Side-chain replacements in a minibinder against a VRR-NUC domain-containing protein

The target was a VRR-NUC domain-containing protein from Pasteurellaceae.

Target sequence: MNEPDFTRAVHKRLSNTVWAWKINDNYMGGIPDAYYRSVNGGRELWVEYKYLKSLPKRANTKIVPALSALQLKMLNDTLQAKQQAVVIIGYESRGIVLENPEEWVQGVAVDTFIERLMGYHQLAGYIESKVLR

Starting binder sequence: EEEIPEAEIKEDEDGNVIIRAKTDNKEEVKRLVRALAIFFEGYKYYLAEVEDKDGKESTIIFEAPPPLQ

Backbone model:
């Protein structure tokens, strides 16, 4: 399991009410990996995906997403433009959503990460809920 | 197979932003180009190169939207 496999698995659970784009940025390299929108208009969501193959052993160790400076800038630029942006970190067949920019920089403790893990259907439901209405 | 369309973003030799996609849905390409404007301050035009399911290519020229407030 790697980041593309994880992302693909989330995307397979999206309903047909969501339009999605995978972004292959060969220009600046910081544009978020995925863009989601309700097919009937509504809100948009930009997502940066990351994937962890293993967790730190200590419960209070911070898991910080491996964002480049440009990736972090573009996520913050999205929020500045009043659009939605999150980081999703996959682990095995589950993932966590980081909505708070402080979490993008400071991370979350391992025990918090584990407690907040969601399955593929929950992640797809999260995405759908953010773009509807 | 792959149901989520991919958009490639690149720069041409003149410095223009080019969005390339394989899709039958040009309207969604137009929406994506407008959404991408967040990341491209100072550009006047974007080019979208679209290939449909039959392999037919078209180019759409967009004026960049006004800067976001």
């Amino acid at each position: 399991m790697n980041e593309p496999d994880f992302t693909r698995a989330v995307h397979k659970r999206l309903s047909n009410t969501v339009w999605a784009w995978k972004i292959n940025d060969n220009y600046m390299g910081g544009i978020p990996d995925a863009y989601y929108r309700s097919v009937n208009g509504g809100r948009e969501l930009w997502v940066e995906y990351k994937y962890l193959k293993s967790l730190p052993k200590r419960a209070n160790t911070k898991i910080v997403p491996a964002l480049s400076a440009l990736q972090l800038k573009m996520l913050n630029d999205t929020l500045q433009a009043k659009q939605q942006a999150v980081v999703i970190i996959g682990y095995e067949s589950r993932g966590i959503v980081l909505e708070n920019p402080e979490e993008w920089v400071q991370g979350v403790a391992v025990d918090t990460f584990i407690e907040r893990l969601m399955g593929y259907h929950q992640l797809a439901g999260y995405i759908e809920s953010k773009v509807l209405r | 197979e792959e149901e989520i369309p991919e958009a490639e973003i690149k720069e041409d030799e003149d410095g223009n932003v080019i969005i390339r996609a394989k899709t039958d849905n040009k309207e969604e390409v137009k929406r994506l180009v407008r959404a991408l404007a967040i990341f491209f301050e100072g550009y006047k035009y974007y080019l979208a190169e679209v290939e449909d399911k039959d392999g037919k290519e078209s180019t759409i020229i967009f004026e960049a939207p006004p800067p976001l407030q």

All structures and all effects of sequence changes were inferred from computational predictions rather than measured.

In step 1, the binder received A7Y and Y43F, and its predicted affinity fell sharply. Binder A7, in the first strand, had rested against target W21 and formed backbone hydrogen bonds with target K22 and N24, while binder Y43 had hydrogen-bonded to target Y27. The variant could not be placed reliably. A tyrosine at position 7 may have crowded the paired strands.

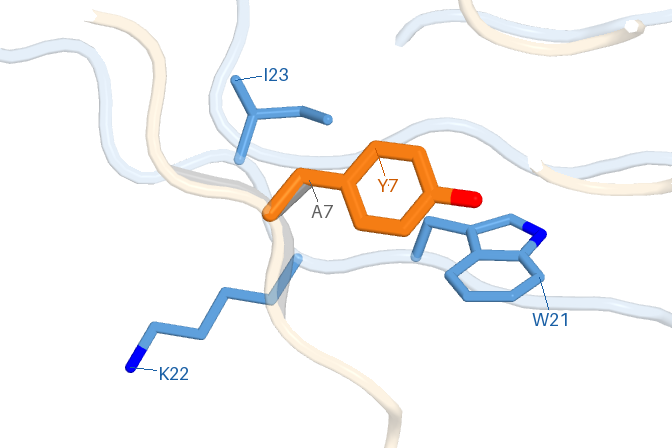
Binder A7Y near target W21, K22 and I23, with the old side chain gray, the new one orange and target residues blue. Dashes in these pictures mark polar contacts in a single prediction; the description keeps to bonds found in a majority of the models.

Step 2 introduced I4V, A21F and L32Y, giving a predicted binder far poorer than the running best. All three original residues had touched target W21, from the first strand, second strand and first helix respectively. No dependable complex emerged, so crowding of that tryptophan by two added rings remained only a possible explanation.

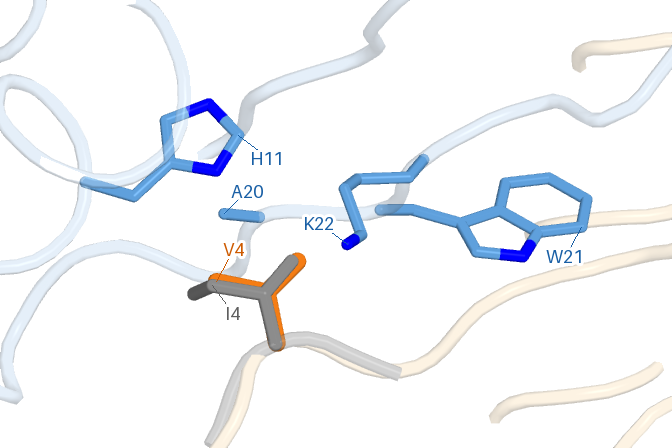
Binder I4V near target H11, A20, W21 and K22.

With L32F and F39Y in step 3, the computed strength of binding shrank. Both helix positions kept their partners: target W21, I23 and Y35 for position 32, and target I31, P32, W46 and M74 for position 39. Binder Y39 added a hydrogen bond to target T78, while binder E6 lost one to target N24. Placing a hydroxyl among mostly nonpolar residues may have carried a cost.

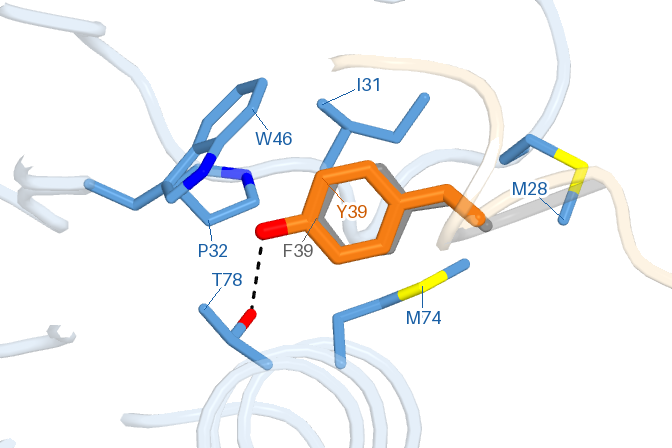
Binder F39Y among target I31, P32, W46, M74 and T78.

In step 4, the I4L and E28W variant's modelled binding fell far short of the running best. Binder L4 kept target H11 and A20 but lost target W21 and K22. In the helix, binder W28 lay against target W19, R37 and V39, but could not replace the glutamate's salt bridge to that arginine. Either loss could have contributed.

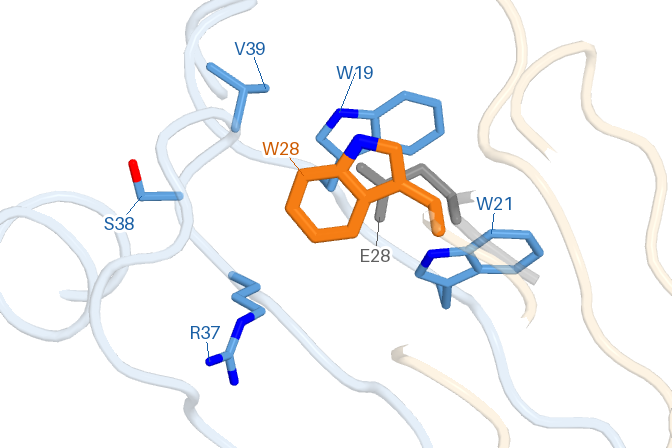
Binder E28W beside target W19, R37 and V39.

The binder with E8D and L32F, in step 5, was a weaker predicted hit than the running best. The shorter acid at strand position 8 hydrogen-bonded to target N24 instead of N26. Binder F32 additionally reached target W46, and binder E6 gained a salt bridge with target K22 while ceasing to rest against target N24. These contacts did not clearly explain the decline.

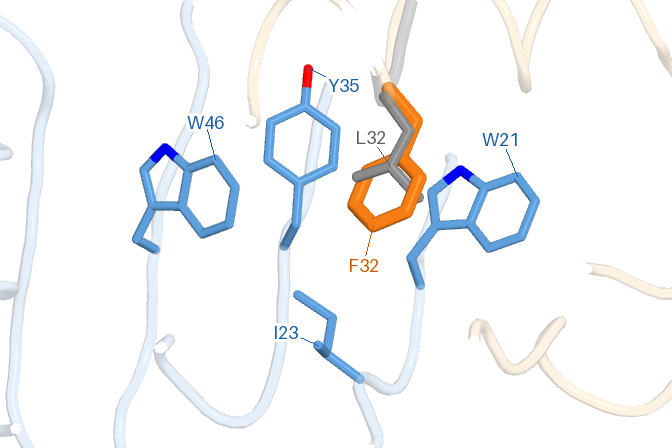
Binder L32F among target W21, I23, Y35 and W46.

Step 6 combined I38L, F39A and Y43L, which appeared neutral for predicted binding. Binder L38 only grazed the target, and A39 exchanged the phenylalanine's hydrophobic partners for target T78. Binder L43 lay against target Y27 and M28 without the former hydrogen bond. Binder F40 picked up target W46 and M74, suggesting that a neighboring ring compensated for the one removed. The starting design remained the running best.

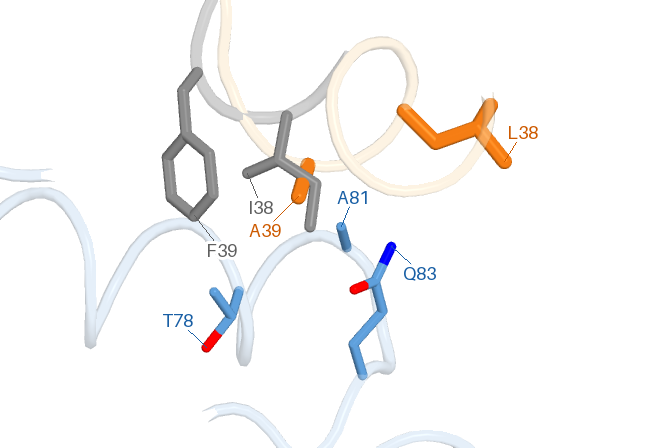
Binder F39A and I38L near target T78, A81 and Q83, with the old binder laid onto the new pose.

In step 7, the A7V and R31A variant's expected affinity decreased. Binder V7 retained the strand's backbone hydrogen bonds and added contact with target I23. R31A removed a positive charge near target R37, but also most of the packing against it, and binder E28 lost its salt bridge there. Such losses may have outweighed any relief of repulsion.

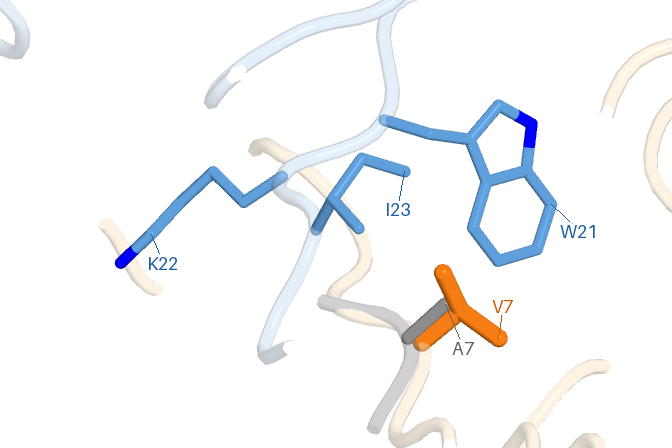
Binder A7V beside target W21, K22 and I23.

Step 8 placed P5L and K26L in the binder, which was predicted to be on par with the running best. Unlike proline, leucine has a backbone NH, and binder L5 added a backbone hydrogen bond with target A20 while still touching target W19 and W21. Binder E6 lost its contacts with target N24, perhaps offsetting this. Helix position 26 made no lasting target contact in either form. Neither replacement was kept.

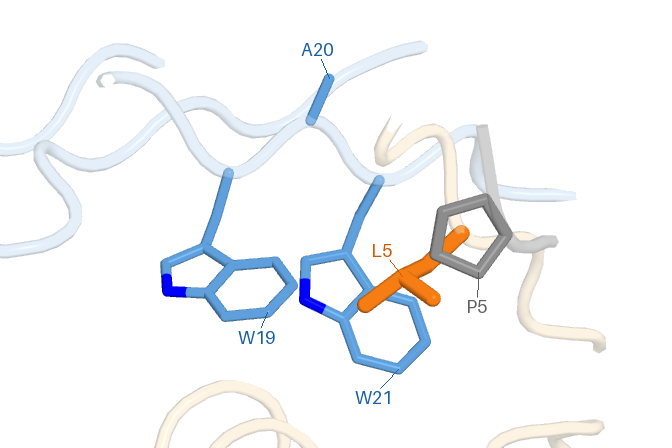
Binder P5L beside target W19, A20 and W21.

For E11Y, N25I and E28W, in step 9, computed binding strength dropped steeply. Binder Y11 touched target M28 as well as Y27, and binder loop residue I25 stayed against target W19. Binder W28 again forfeited the salt bridge to target R37. As in step 4, binder V29 lost target W21 and binder L32 lost target I23, suggesting that the bulky indole disturbed the seating of the helix.

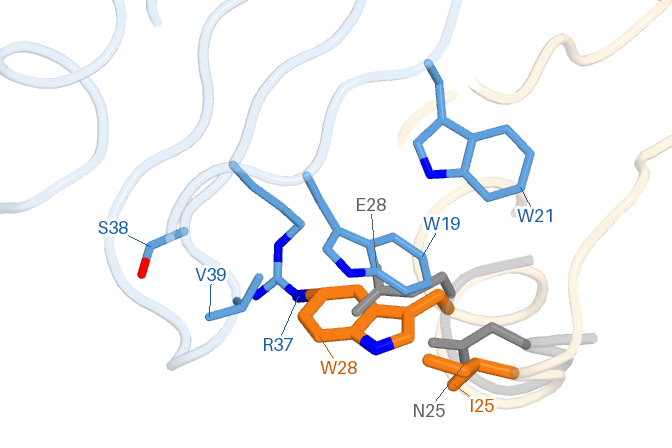
Binder E28W and N25I near target W19, W21, R37 and V39.

In step 10, the E11K and Y43V variant outperformed the running best in predicted binding. Binder K11, in the first strand, lay against target Y27 as the glutamate had, while binder loop residue V43 gave up both packing and a hydrogen bond with that tyrosine. Lysine can interact favorably with an aromatic ring, but the contacts did not establish the cause of the gain. Both replacements were carried forward.

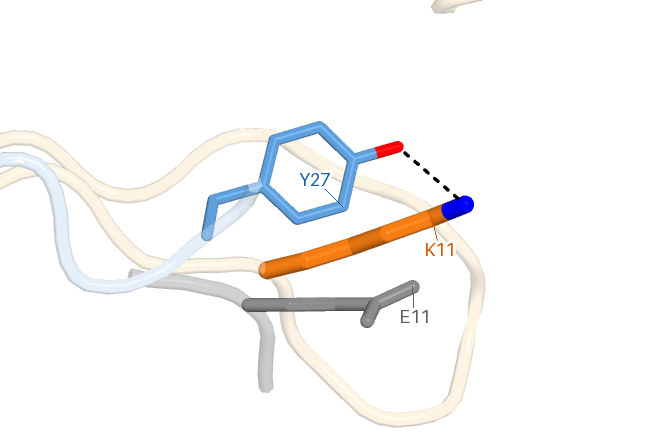
Binder E11K beside target Y27.

The binder with I4Q, A7V and I9L added, in step 11, was modelled as a weaker hit than the running best. Binder Q4 lost the isoleucine's packing and merely brushed target R8. Binder V7 and L9 both touched target I23, but position 9 lost target D25 and I31 and its backbone hydrogen bond with target Y27. The strand may have loosened at both ends.

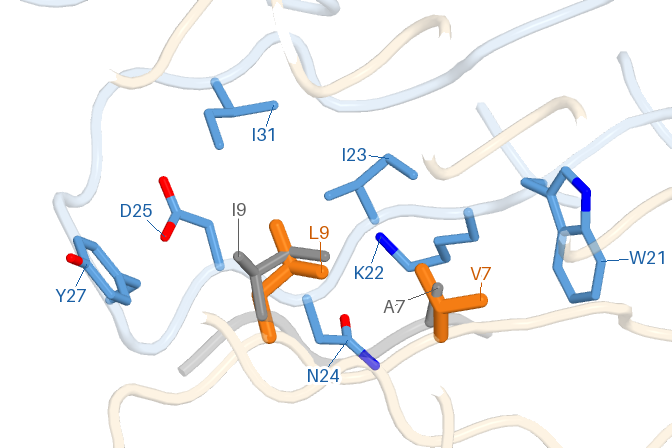
Binder I9L and A7V near target W21, I23, D25, Y27 and I31.

Step 12 tried I4M and F39I, which seemed to hurt predicted binding. Binder M4 preserved the isoleucine's contacts. Binder I39 touched target W46 and T78 but no longer reached target I31, P32 or M74. The smaller, branched side chain probably covered this hydrophobic patch less well, even though binder F40 took up the contact with target M74.

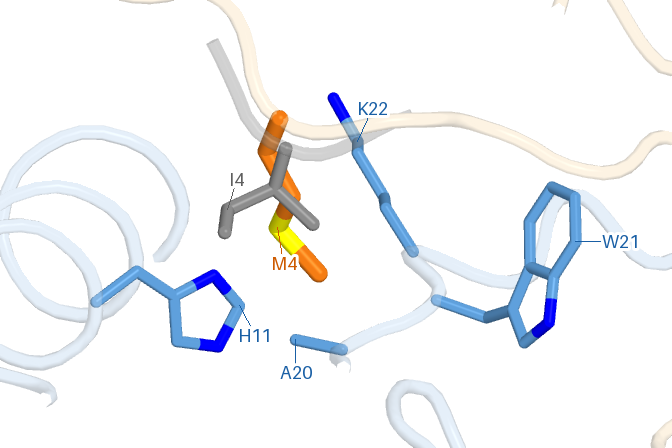
Binder I4M near target H11, A20, W21 and K22.

In step 13, the E8S and L32Q variant's predicted affinity decreased greatly. Binder S8 lost the hydrogen bond to target N26. Binder Q32 lay against target W19 and W21, leaving target I23 and Y35, and binder V29 also parted from target W21. A polar amide plausibly suited this nonpolar surface poorly, although the serine's share was unresolved.

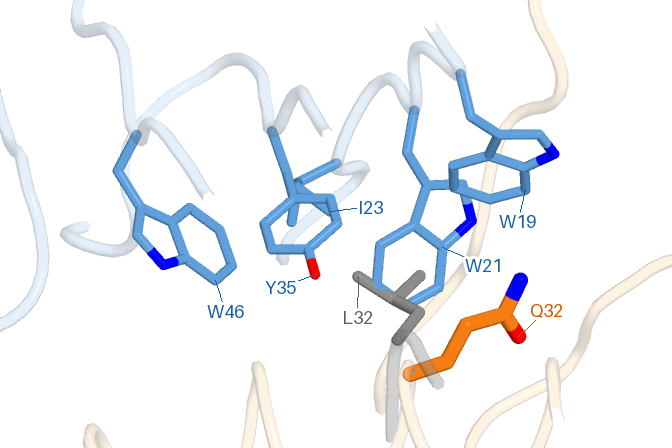
Binder L32Q among target W19, W21, I23 and Y35.

Step 14 introduced I4Q, P5V and L32F, yielding a better predicted binder than the running best. Binder Q4 packed less widely than isoleucine but hydrogen-bonded to the backbone of target H11, and binder F32 kept the leucine's partners. Binder V5 and E3 both gained backbone hydrogen bonds with target A20, and the latter also settled against target N16 and W19. This longer strand pairing may have outweighed the contacts lost between binder E6 and target N24. Because I4Q and L32F had each appeared in poorer variants, the gain could be assigned only to the combination. All three were carried forward.

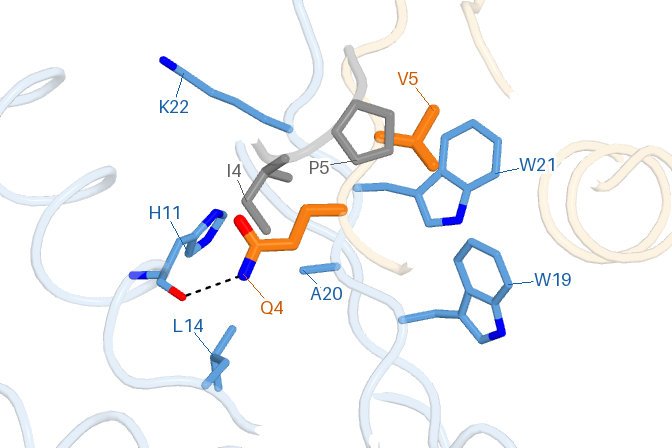
Binder P5V and I4Q near target H11, W19, A20 and W21.

With E3N, V29A and I38L in step 15, the expected strength of binding diminished. Binder N3 kept its pairing with target A20 and hydrogen-bonded to the backbone of target N16. In the helix, however, binder A29 scarcely reached target W21, and binder L38 lost the close fit against target T78 and A81. Thinner hydrophobic packing was a plausible cause.

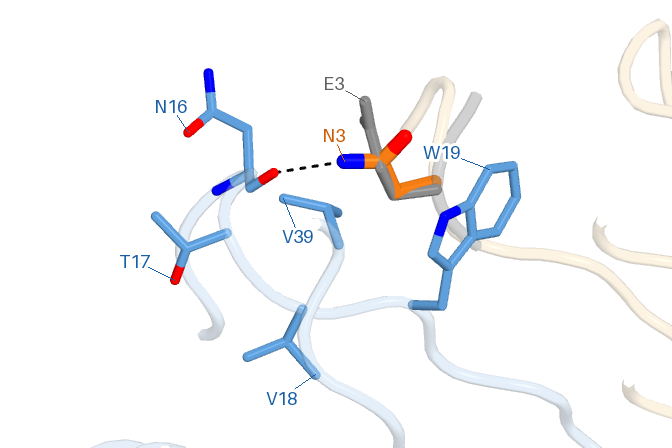
Binder E3N near target N16 and W19.

In step 16, the I9L, A21N and L68K variant underperformed the running best in modelled binding. Binder L9 kept its backbone hydrogen bonds this time and added target D25, while loop position 68 had no persistent target contact before or after. Binder N21 set a polar amide against target W21, which may have unsettled nearby packing: binder V29 lost that tryptophan, and binder L36 lost target I31.

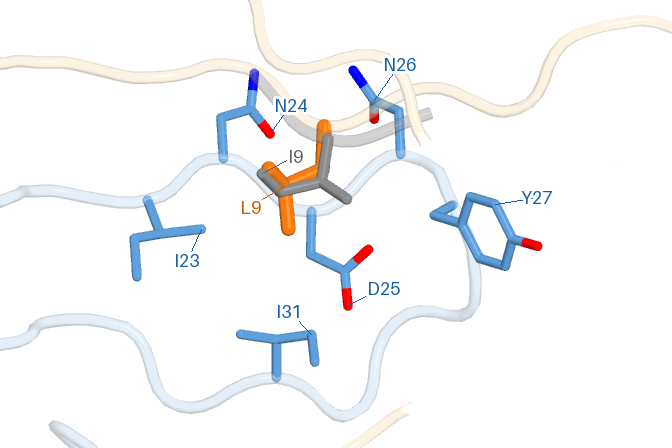
Binder I9L near target I23, D25, Y27 and I31.

The best design overall came from step 14. It carried I4Q, P5V, E11K, L32F and Y43V, had a confidently modelled interface, and was predicted to bind far better than the starting design.

Final binder sequence: EEEQVEAEIKKDEDGNVIIRAKTDNKEEVKRFVRALAIFFEGVKYYLAEVEDKDGKESTIIFEAPPPLQ

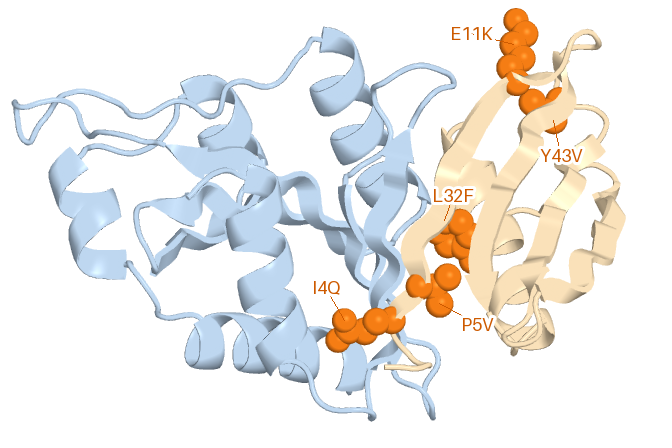
The final complex, with the target pale blue, the binder pale orange and side chains that differ from the start as orange spheres.

Because replacements were always made in groups, preferences at single positions remained inferences. The predictions favored a binder whose positions 3, 5, 7 and 9 paired backbone to backbone with the target stretch from A20 to Y27. The preferred binder had valine at 5 alongside glutamine at 4, a small alanine at 7, isoleucine at 9, and a glutamate at 8 long enough to reach target N26. Lysine at 11, against target Y27, was favored together with valine at 43, where a target contact appeared dispensable.

Beside this strand, the predictions favored nonpolar cover: binder A21 and V29 on target W21, leucine or phenylalanine at 32 on target W21, I23 and Y35, and isoleucine at 38 on target T78 and A81. They also favored a phenylalanine on the hydrophobic patch around target W46 and M74, normally binder F39, and a salt bridge from binder E28 to target R37. They disfavored combinations that put large rings at binder positions 7, 21 or 28, or polar amides at 21 or 32.